Designing a minibinder for a bacterial desuccinylase-family protein

A leucine, set in a long loop just beyond a stretch rich in aspartate and proline, is the most distinctive residue of this site. It belongs to the target, a bacterial succinylglutamate desuccinylase/aspartoacylase catalytic domain-containing protein.

Target sequence: MRKNLLQKNSDFHFFESGQKPKLLIHTGTHGDEYEVINIVTECLKNYESRLPAFIFVPQVSPSAVAAKSRFNHRSTDINRIFYENSDDLEVQWNLQVLKKGPFDLFVSFHEDPESTDYYLYDSGRSKIESELIKTHNQKIKKQSIGLLNGLDDPSDPALGYAFIEGYKKFVHKEGGSDNGMIIVWAINHHRVNNCLIPEIPGKLELKKKEFIIDTFFSDVIIRYFN

Starting minibinder, 84 residues: RAYEYPFYRSGSGASATSSDIEENEELFEMLLRIYKGNLSPEEREKLKEEFRERKEERIREARERGFDNFFDFDFDDFDYLDDQ

Predicted structure:
Amino acid sequence: MRKNLLQKNSDFHFFESGQKPKLLIHTGTHGDEYEVINIVTECLKNYESRLPAFIFVPQVSPSAVAAKSRFNHRSTDINRIFYENSDDLEVQWNLQVLKKGPFDLFVSFHEDPESTDYYLYDSGRSKIESELIKTHNQKIKKQSIGLLNGLDDPSDPALGYAFIEGYKKFVHKEGGSDNGMIIVWAINHHRVNNCLIPEIPGKLELKKKEFIIDTFFSDVIIRYFN
Amino acid sequence: RAYEYPFYRSGSGASATSSDIEENEELFEMLLRIYKGNLSPEEREKLKEEFRERKEERIREARERGFDNFFDFDFDDFDYLDDQ
């Protein structure tokens, strides 16, 4: 995959493979979720010949990653300020990359540092094929990795989302309003058809985190495009 | 965690009550019985019907108060679990 800089002497970069990309991959939206960056990078190198044309943004917020912080150098969460007219340079850099779409699939890798259980948001105008999730979940369970059965925020059950076997679907209607989240902007502005947000449990050993992400590439991403 | 921003559907102007929170927990416990309990197929379908009725009633009552931030669940989103 080829490295690209939108702005000379900036920490923002992205990688490209092929032409007319169909897949967008994010890591480093929150800087305290930096462990997945290297794991996803290695998976992309290993699977490149089996993947469609893609763009990979390893550090959605370079300043947040540099600080190992959820918040960027302006003390804001980039996933709360994602509007077309934002004055945040990191938002504007990511908007330029999103405008290289539309993409068929957008995968945003996150970590949950408080969890031992794996879960996945499925967000888009339609749901993905259920066989993809079933196969992935079966492999995860065979490695003695828990799938979340509960709320993603148990301290606020009125606002938390319910997960059964590590999965929650959101179906987006036409004409939705932007709310500052990257995925909502991307869906509302027709940059993507489907978005998947794997939440890698931070309390797992490294080999199990690697297994989750590797099987997500082989069983979910690659099969989505076959 | 992306967790704080999947809540983009909140903000109708009304706040959740303690009753709303308790009812969401009860609905979630019904889901656990449906998918993780030892139910016969007939018992499961009956409980799914009860869940749909309670969820619809709860949505209607809350909308009359102007509150629309609900526990969002559709059994069709979980059809992959029916073979478990």

That leucine is the target's Leu159. Each step below changes the binder, starting from the best design so far. All structures and binding effects here are inferred by computation, and none is measured.

1. Y80K replaces a tyrosine in the binder's third helix that lies against target Ser130, Ile133 and Tyr167 and hydrogen-bonds to the backbone of Ile164. Against the target, the Y80K form is predicted to perform worse than the starting design, and Tyr80 stays. The variant cannot be placed reliably, but lysine is plausibly a poor substitute for a ring that offers both packing and a hydrogen bond.

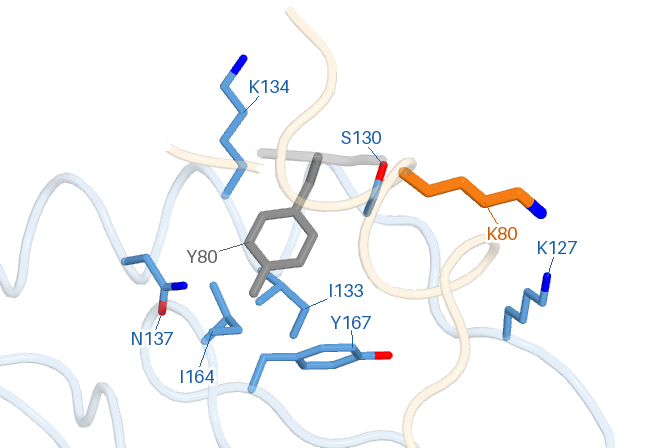
Y80K near target Ser130, Ile133, Ile164 and Tyr167, with the old side chain gray, the new one orange and target residues blue. These views use one predicted model apiece and draw its polar contacts as dashes; a bond that most other predictions lack is treated as absent in the text.

2. A16P alters a binder loop alanine that only grazes target Ala158. The change probably leaves predicted binding about as tight as before, and it is not kept. Proline rests more fully on Ala158, apparently to little effect.

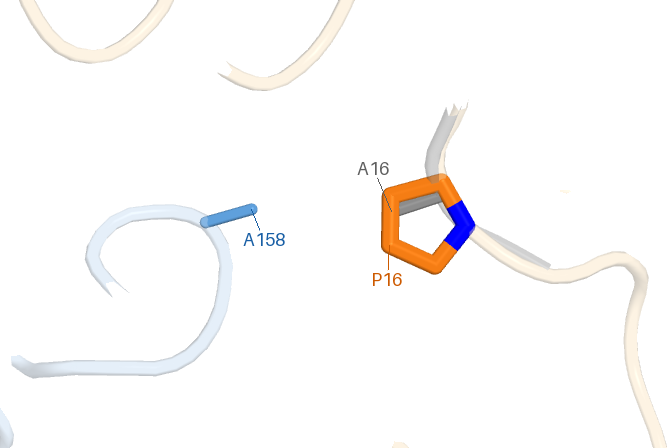
A16P beside target Ala158.

3. L32Y exchanges a leucine in the binder's first helix that touches target Asn149. Introduced into the starting design, it produces a computed gain in binding and is carried forward. Tyrosine still meets Asn149, but the binder shifts: its Ala16 reaches target Ser155 and Pro157, its Asp20 replaces Ile21 against Pro157, and its Lys36 loses a salt bridge to target Glu165. The gain may come from this reseating.

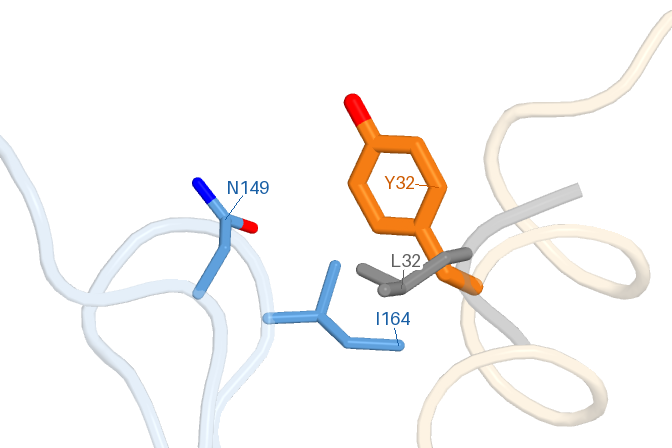
L32Y with target Asn149 and Ile164.

4. F28L removes a first-helix ring that lies across target Asn149, Gly150 and Ile164. The F28L form is predicted to perform far worse than the best design so far and is dropped. No dependable model of the complex emerges. Since leucine is also hydrophobic, this patch probably needs the breadth and flatness of the ring.

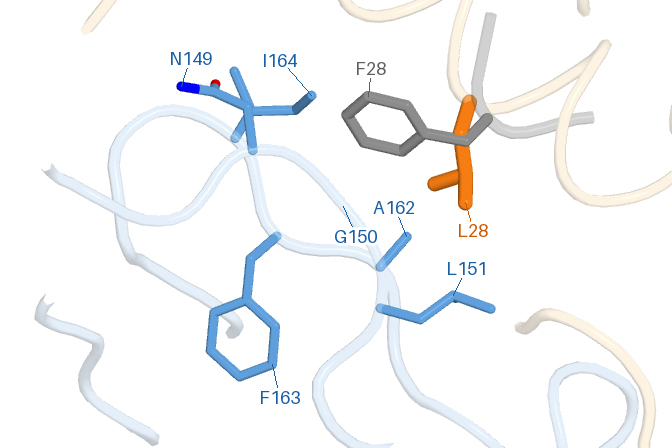
F28L with target Asn149, Gly150, Leu151 and Ile164.

5. R1L, A2D and L81S come together. The backbone of binder Arg1 hydrogen-bonds to target Glu33, Arg70 and Glu111, while its side chain pairs with Asp112 and Asp153. Binder Ala2 touches target His110 and bonds through its backbone to Arg80 and Glu199, and binder Leu81 rests on target Ile164. The changes are expected to leave the binder holding less tightly and are discarded. None of the new residues keeps a lasting contact, the binder moves, and its Tyr3 leaves target Tyr121, Tyr161 and Phe170. Making the amino terminus more negative beside acidic target residues may be responsible, though no single change is isolated.

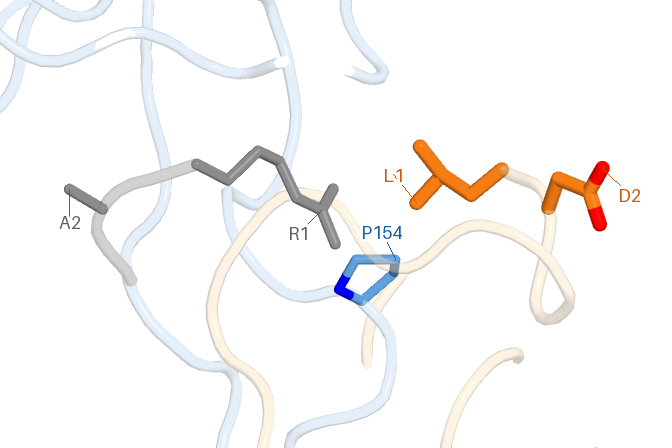
R1L and A2D, shown with target Pro154.

6. Y8E and L31E introduce two glutamates. Binder Tyr8, in a loop, touches target Arg80 and Met181 and hydrogen-bonds to Asn179, while binder Leu31, in the first helix, meets target Ile164. The pair produces no net change in modelled binding and is not retained. Glu8 has no stable partner, whereas Glu31 forms a salt bridge with target Lys168, so losses and gains may cancel.

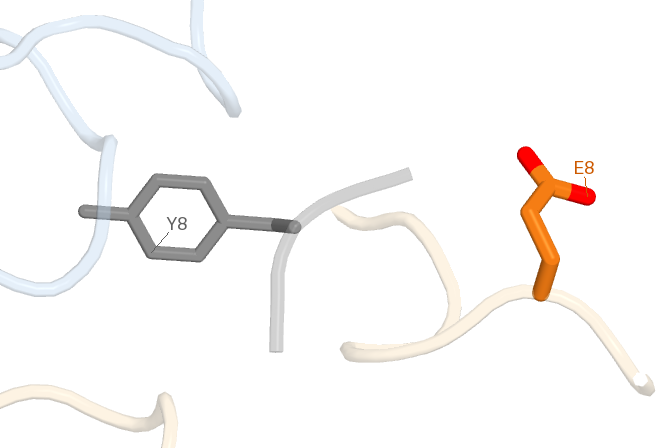
Y8E, with no target residue near enough to be drawn.

7. F71Y adds a hydroxyl to a binder loop phenylalanine that contacts target Leu159 and Ala162. The F71Y form is predicted to outperform the best design so far and takes its place. The tyrosine lies against target Gly160 and Tyr161 and hydrogen-bonds to the Gly160 backbone, while binder Asn24 gains a bond to the backbone of target Pro154. Loops often leave backbone groups unpaired, which may be why a hydroxyl suits this spot.

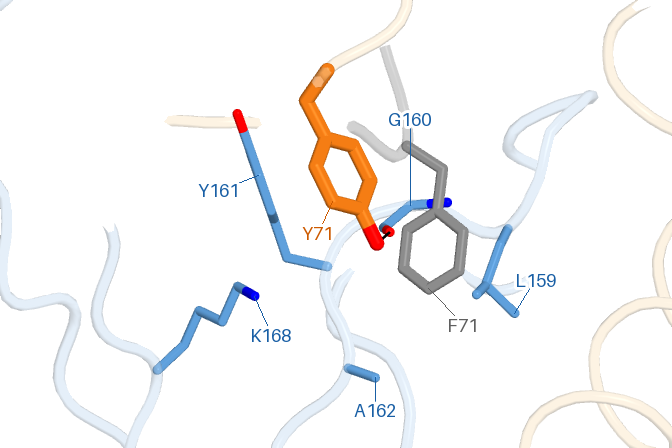
F71Y with target Leu159, Gly160, Tyr161 and Ala162.

8. D77Q neutralizes a third-helix aspartate that forms a salt bridge with target Lys168 and touches Lys169 and Phe170. The change is expected to loosen binding, so Asp77 remains. Glutamine still hydrogen-bonds to Lys168, but the charge pairing and the Phe170 contact are gone. A negative charge probably serves better beside these adjacent lysines.

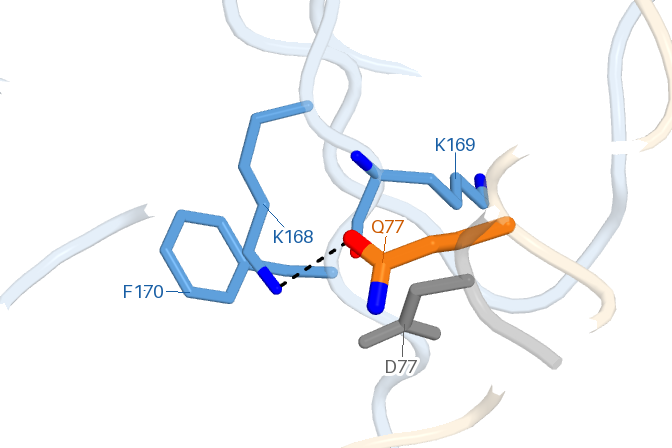
D77Q with target Lys168, Lys169 and Phe170.

9. A2L enlarges the binder alanine that touches target His110 and bonds through its backbone to Asn79, Arg80 and Glu199. Introduced into the best design so far, it produces no net change in computed binding, and alanine stays. Leucine reaches target Tyr121, Met181 and Ile197 but gives up His110 and Asn79. The backbone bonds to Arg80 and Glu199 survive, and may matter more than side-chain size.

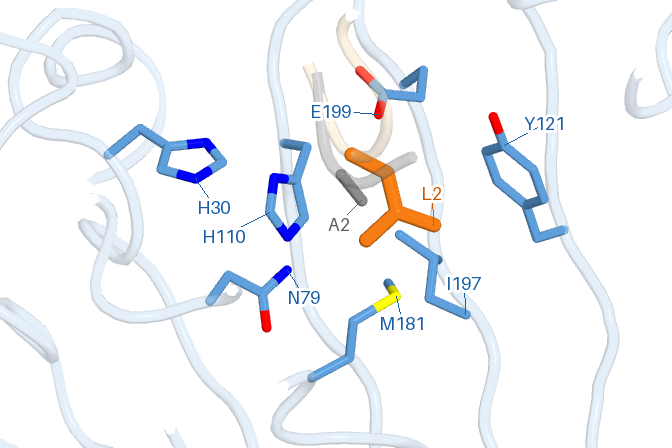
A2L among target His110, Tyr121, Met181, Ile197 and Glu199.

10. N24F replaces a first-helix asparagine that touches target Leu159 and hydrogen-bonds to the backbones of Pro154, Asp156 and Leu159. The N24F form performs far worse in prediction than the best design so far and is set aside. Its position on the target is uncertain. A phenyl ring cannot reproduce the amide's hydrogen bonds, and its bulk may also crowd the loop.

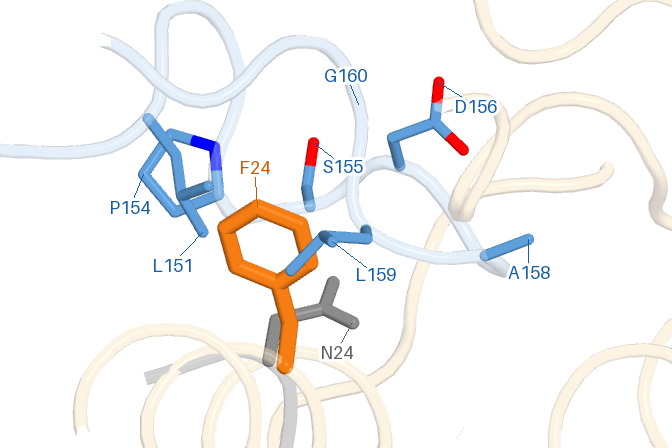
N24F with target Pro154, Asp156 and Leu159.

11. F7Y, F70L and F78Y alter three binder phenylalanines. In the loops, Phe7 has no persistent contact and Phe70 touches target Ala158; in the third helix, Phe78 lies on target Ala162 and Ile164. Together the changes are predicted to tighten binding, and all are kept. Tyr7 just brushes target Asn179, and Leu70 stays on Ala158. Tyr78 retains its packing, reaches target Lys168 and hydrogen-bonds to the Ala162 backbone. That bond is a plausible contributor, as is a new one from binder Arg58 to the backbone of target Asp156, but the credit cannot be divided.

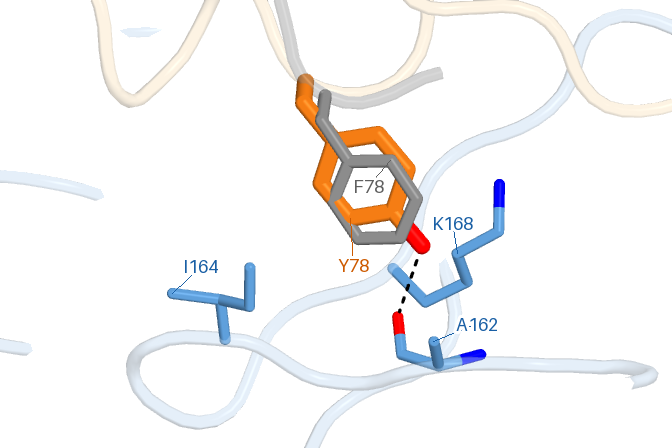
F78Y with target Ala162, Ile164 and Lys168.

12. N24Y returns to binder Asn24, which now touches target Leu151 as well as Leu159 and keeps its bonds to the loop backbone. The change produces a large loss in predicted binding and is rejected. No trustworthy placement is found. Tyrosine's hydroxyl does not rescue an aromatic ring here, which suggests that the loop needs the compact shape and bonding geometry of the amide.

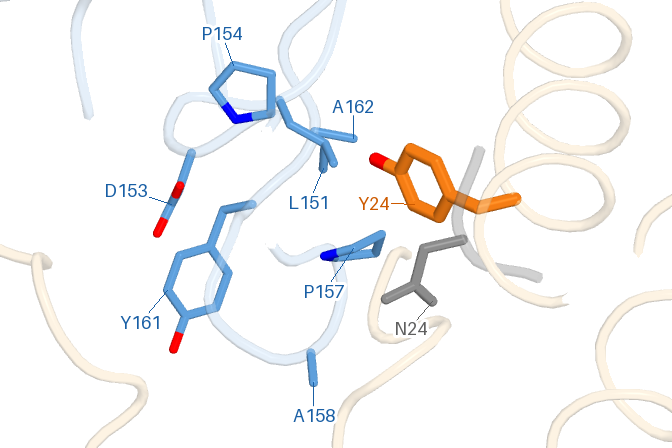
N24Y with target Leu151, Asp153, Pro154 and Pro157.

13. E4S and K55Y remove two charges from the binder. Its Glu4, in a loop, has no settled partner, and its Lys55, in the second helix, touches target Leu159 and hydrogen-bonds to the Ala158 backbone. This form is computed to perform better than the best design so far, and both changes carry forward. Ser4 sits against target Asp152 and Asp153, Tyr55 keeps only the Leu159 contact, and binder Tyr3 and Tyr5 gain target Phe170 and Phe71, respectively. Relief of repulsion near the aspartates may help, although neither change is tested alone.

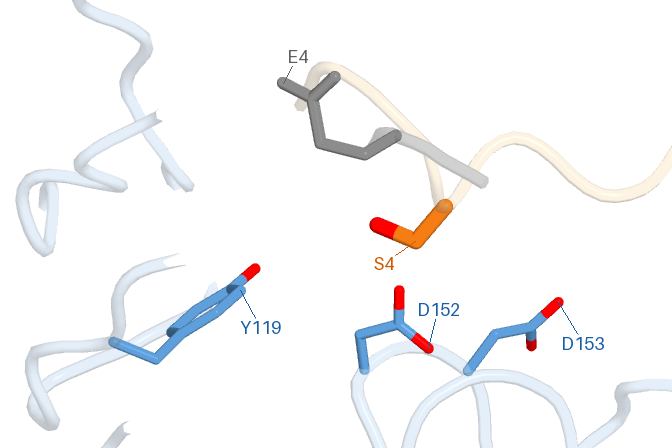
E4S with target Tyr119, Asp152 and Asp153.

14. Y78V shortens the binder residue that spans target Ala162, Ile164 and Lys168 and bonds to the Ala162 backbone. The change is expected to leave the binder less tightly bound, so Tyr78 stays. Valine merely skims target Lys168 and Lys169, and probably lacks the reach to cover the same surface. Because ring and hydroxyl go together, their separate worth remains unknown.

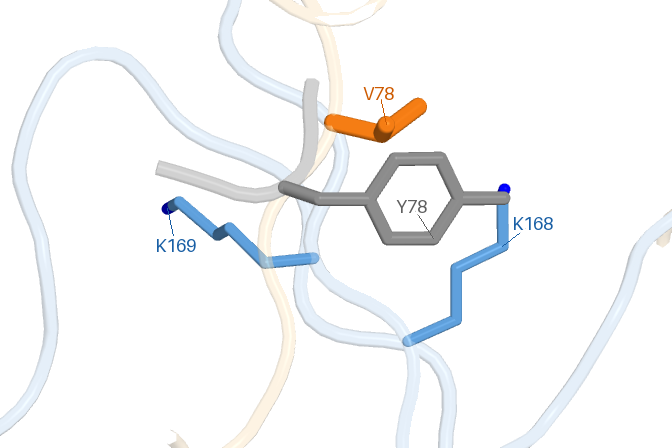
Y78V with target Lys168 and Lys169.

15. R58E reverses the charge of a second-helix arginine that rests on target Ala158 and hydrogen-bonds to the backbones of Asp156 and Pro157. Introduced into the best design so far, it produces a large loss in modelled binding and is not adopted. The new contacts cannot be assigned with confidence. The likely reason is that glutamate cannot donate hydrogen bonds to backbone carbonyls and brings negative charge to an already acidic loop.

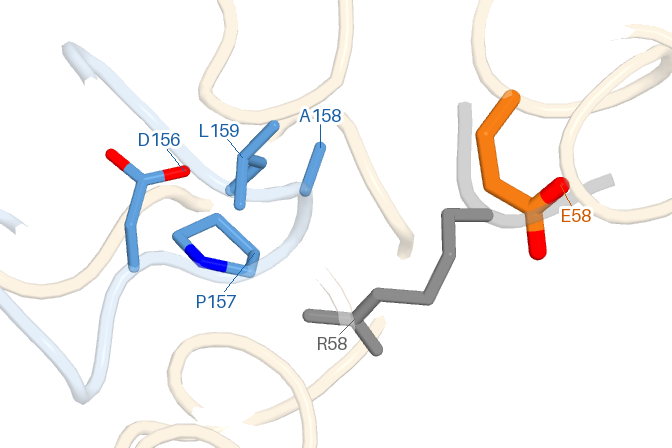
R58E with target Asp156, Pro157, Ala158 and Leu159.

The best design overall is that of step 13, which carries E4S, F7Y, L32Y, K55Y, F70L, F71Y and F78Y. It is predicted to bind far better than the starting design, and its interface is modelled with confidence.

Final sequence: RAYSYPYYRSGSGASATSSDIEENEELFEMLYRIYKGNLSPEEREKLKEEFRERYEERIREARERGFDNLYDFDFDDYDYLDDQ

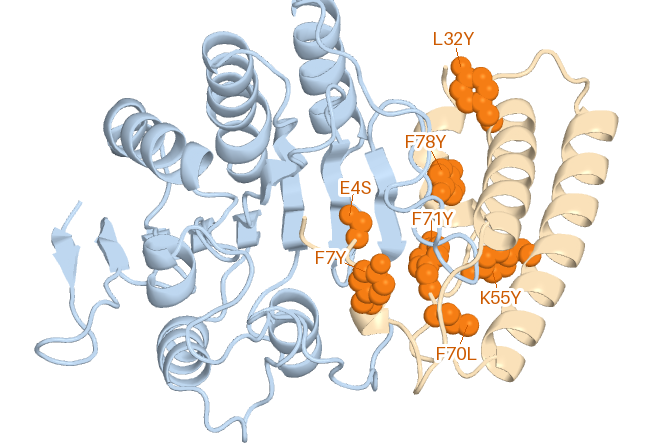
The whole final complex, with the target pale blue, the binder pale orange and side chains that differ from the start as orange spheres.

The predictions favor a binder that satisfies the backbone of the target loop around Leu159 while covering its hydrophobic side chains. Binder Asn24 and Arg58 supply hydrogen bonds through a compact amide and a positively charged donor. Aromatic rings are favored at binder positions 28 and 78, beside target Ile164, and at 80, against target Tyr167. Tyrosine is preferred to leucine at binder position 32 and to phenylalanine at 71, and aspartate at 77 suits target Lys168. The binder's amino terminus adds a further anchor, largely through its backbone, with either alanine or leucine tolerated at position 2.

Within the binder, the predictions argue most strongly against an aromatic ring at 24, leucine at 28 and glutamate at 58. They also disfavor neutralizing Asp77, removing the rings at 78 or 80, and the combination of a more acidic amino terminus with serine at 81.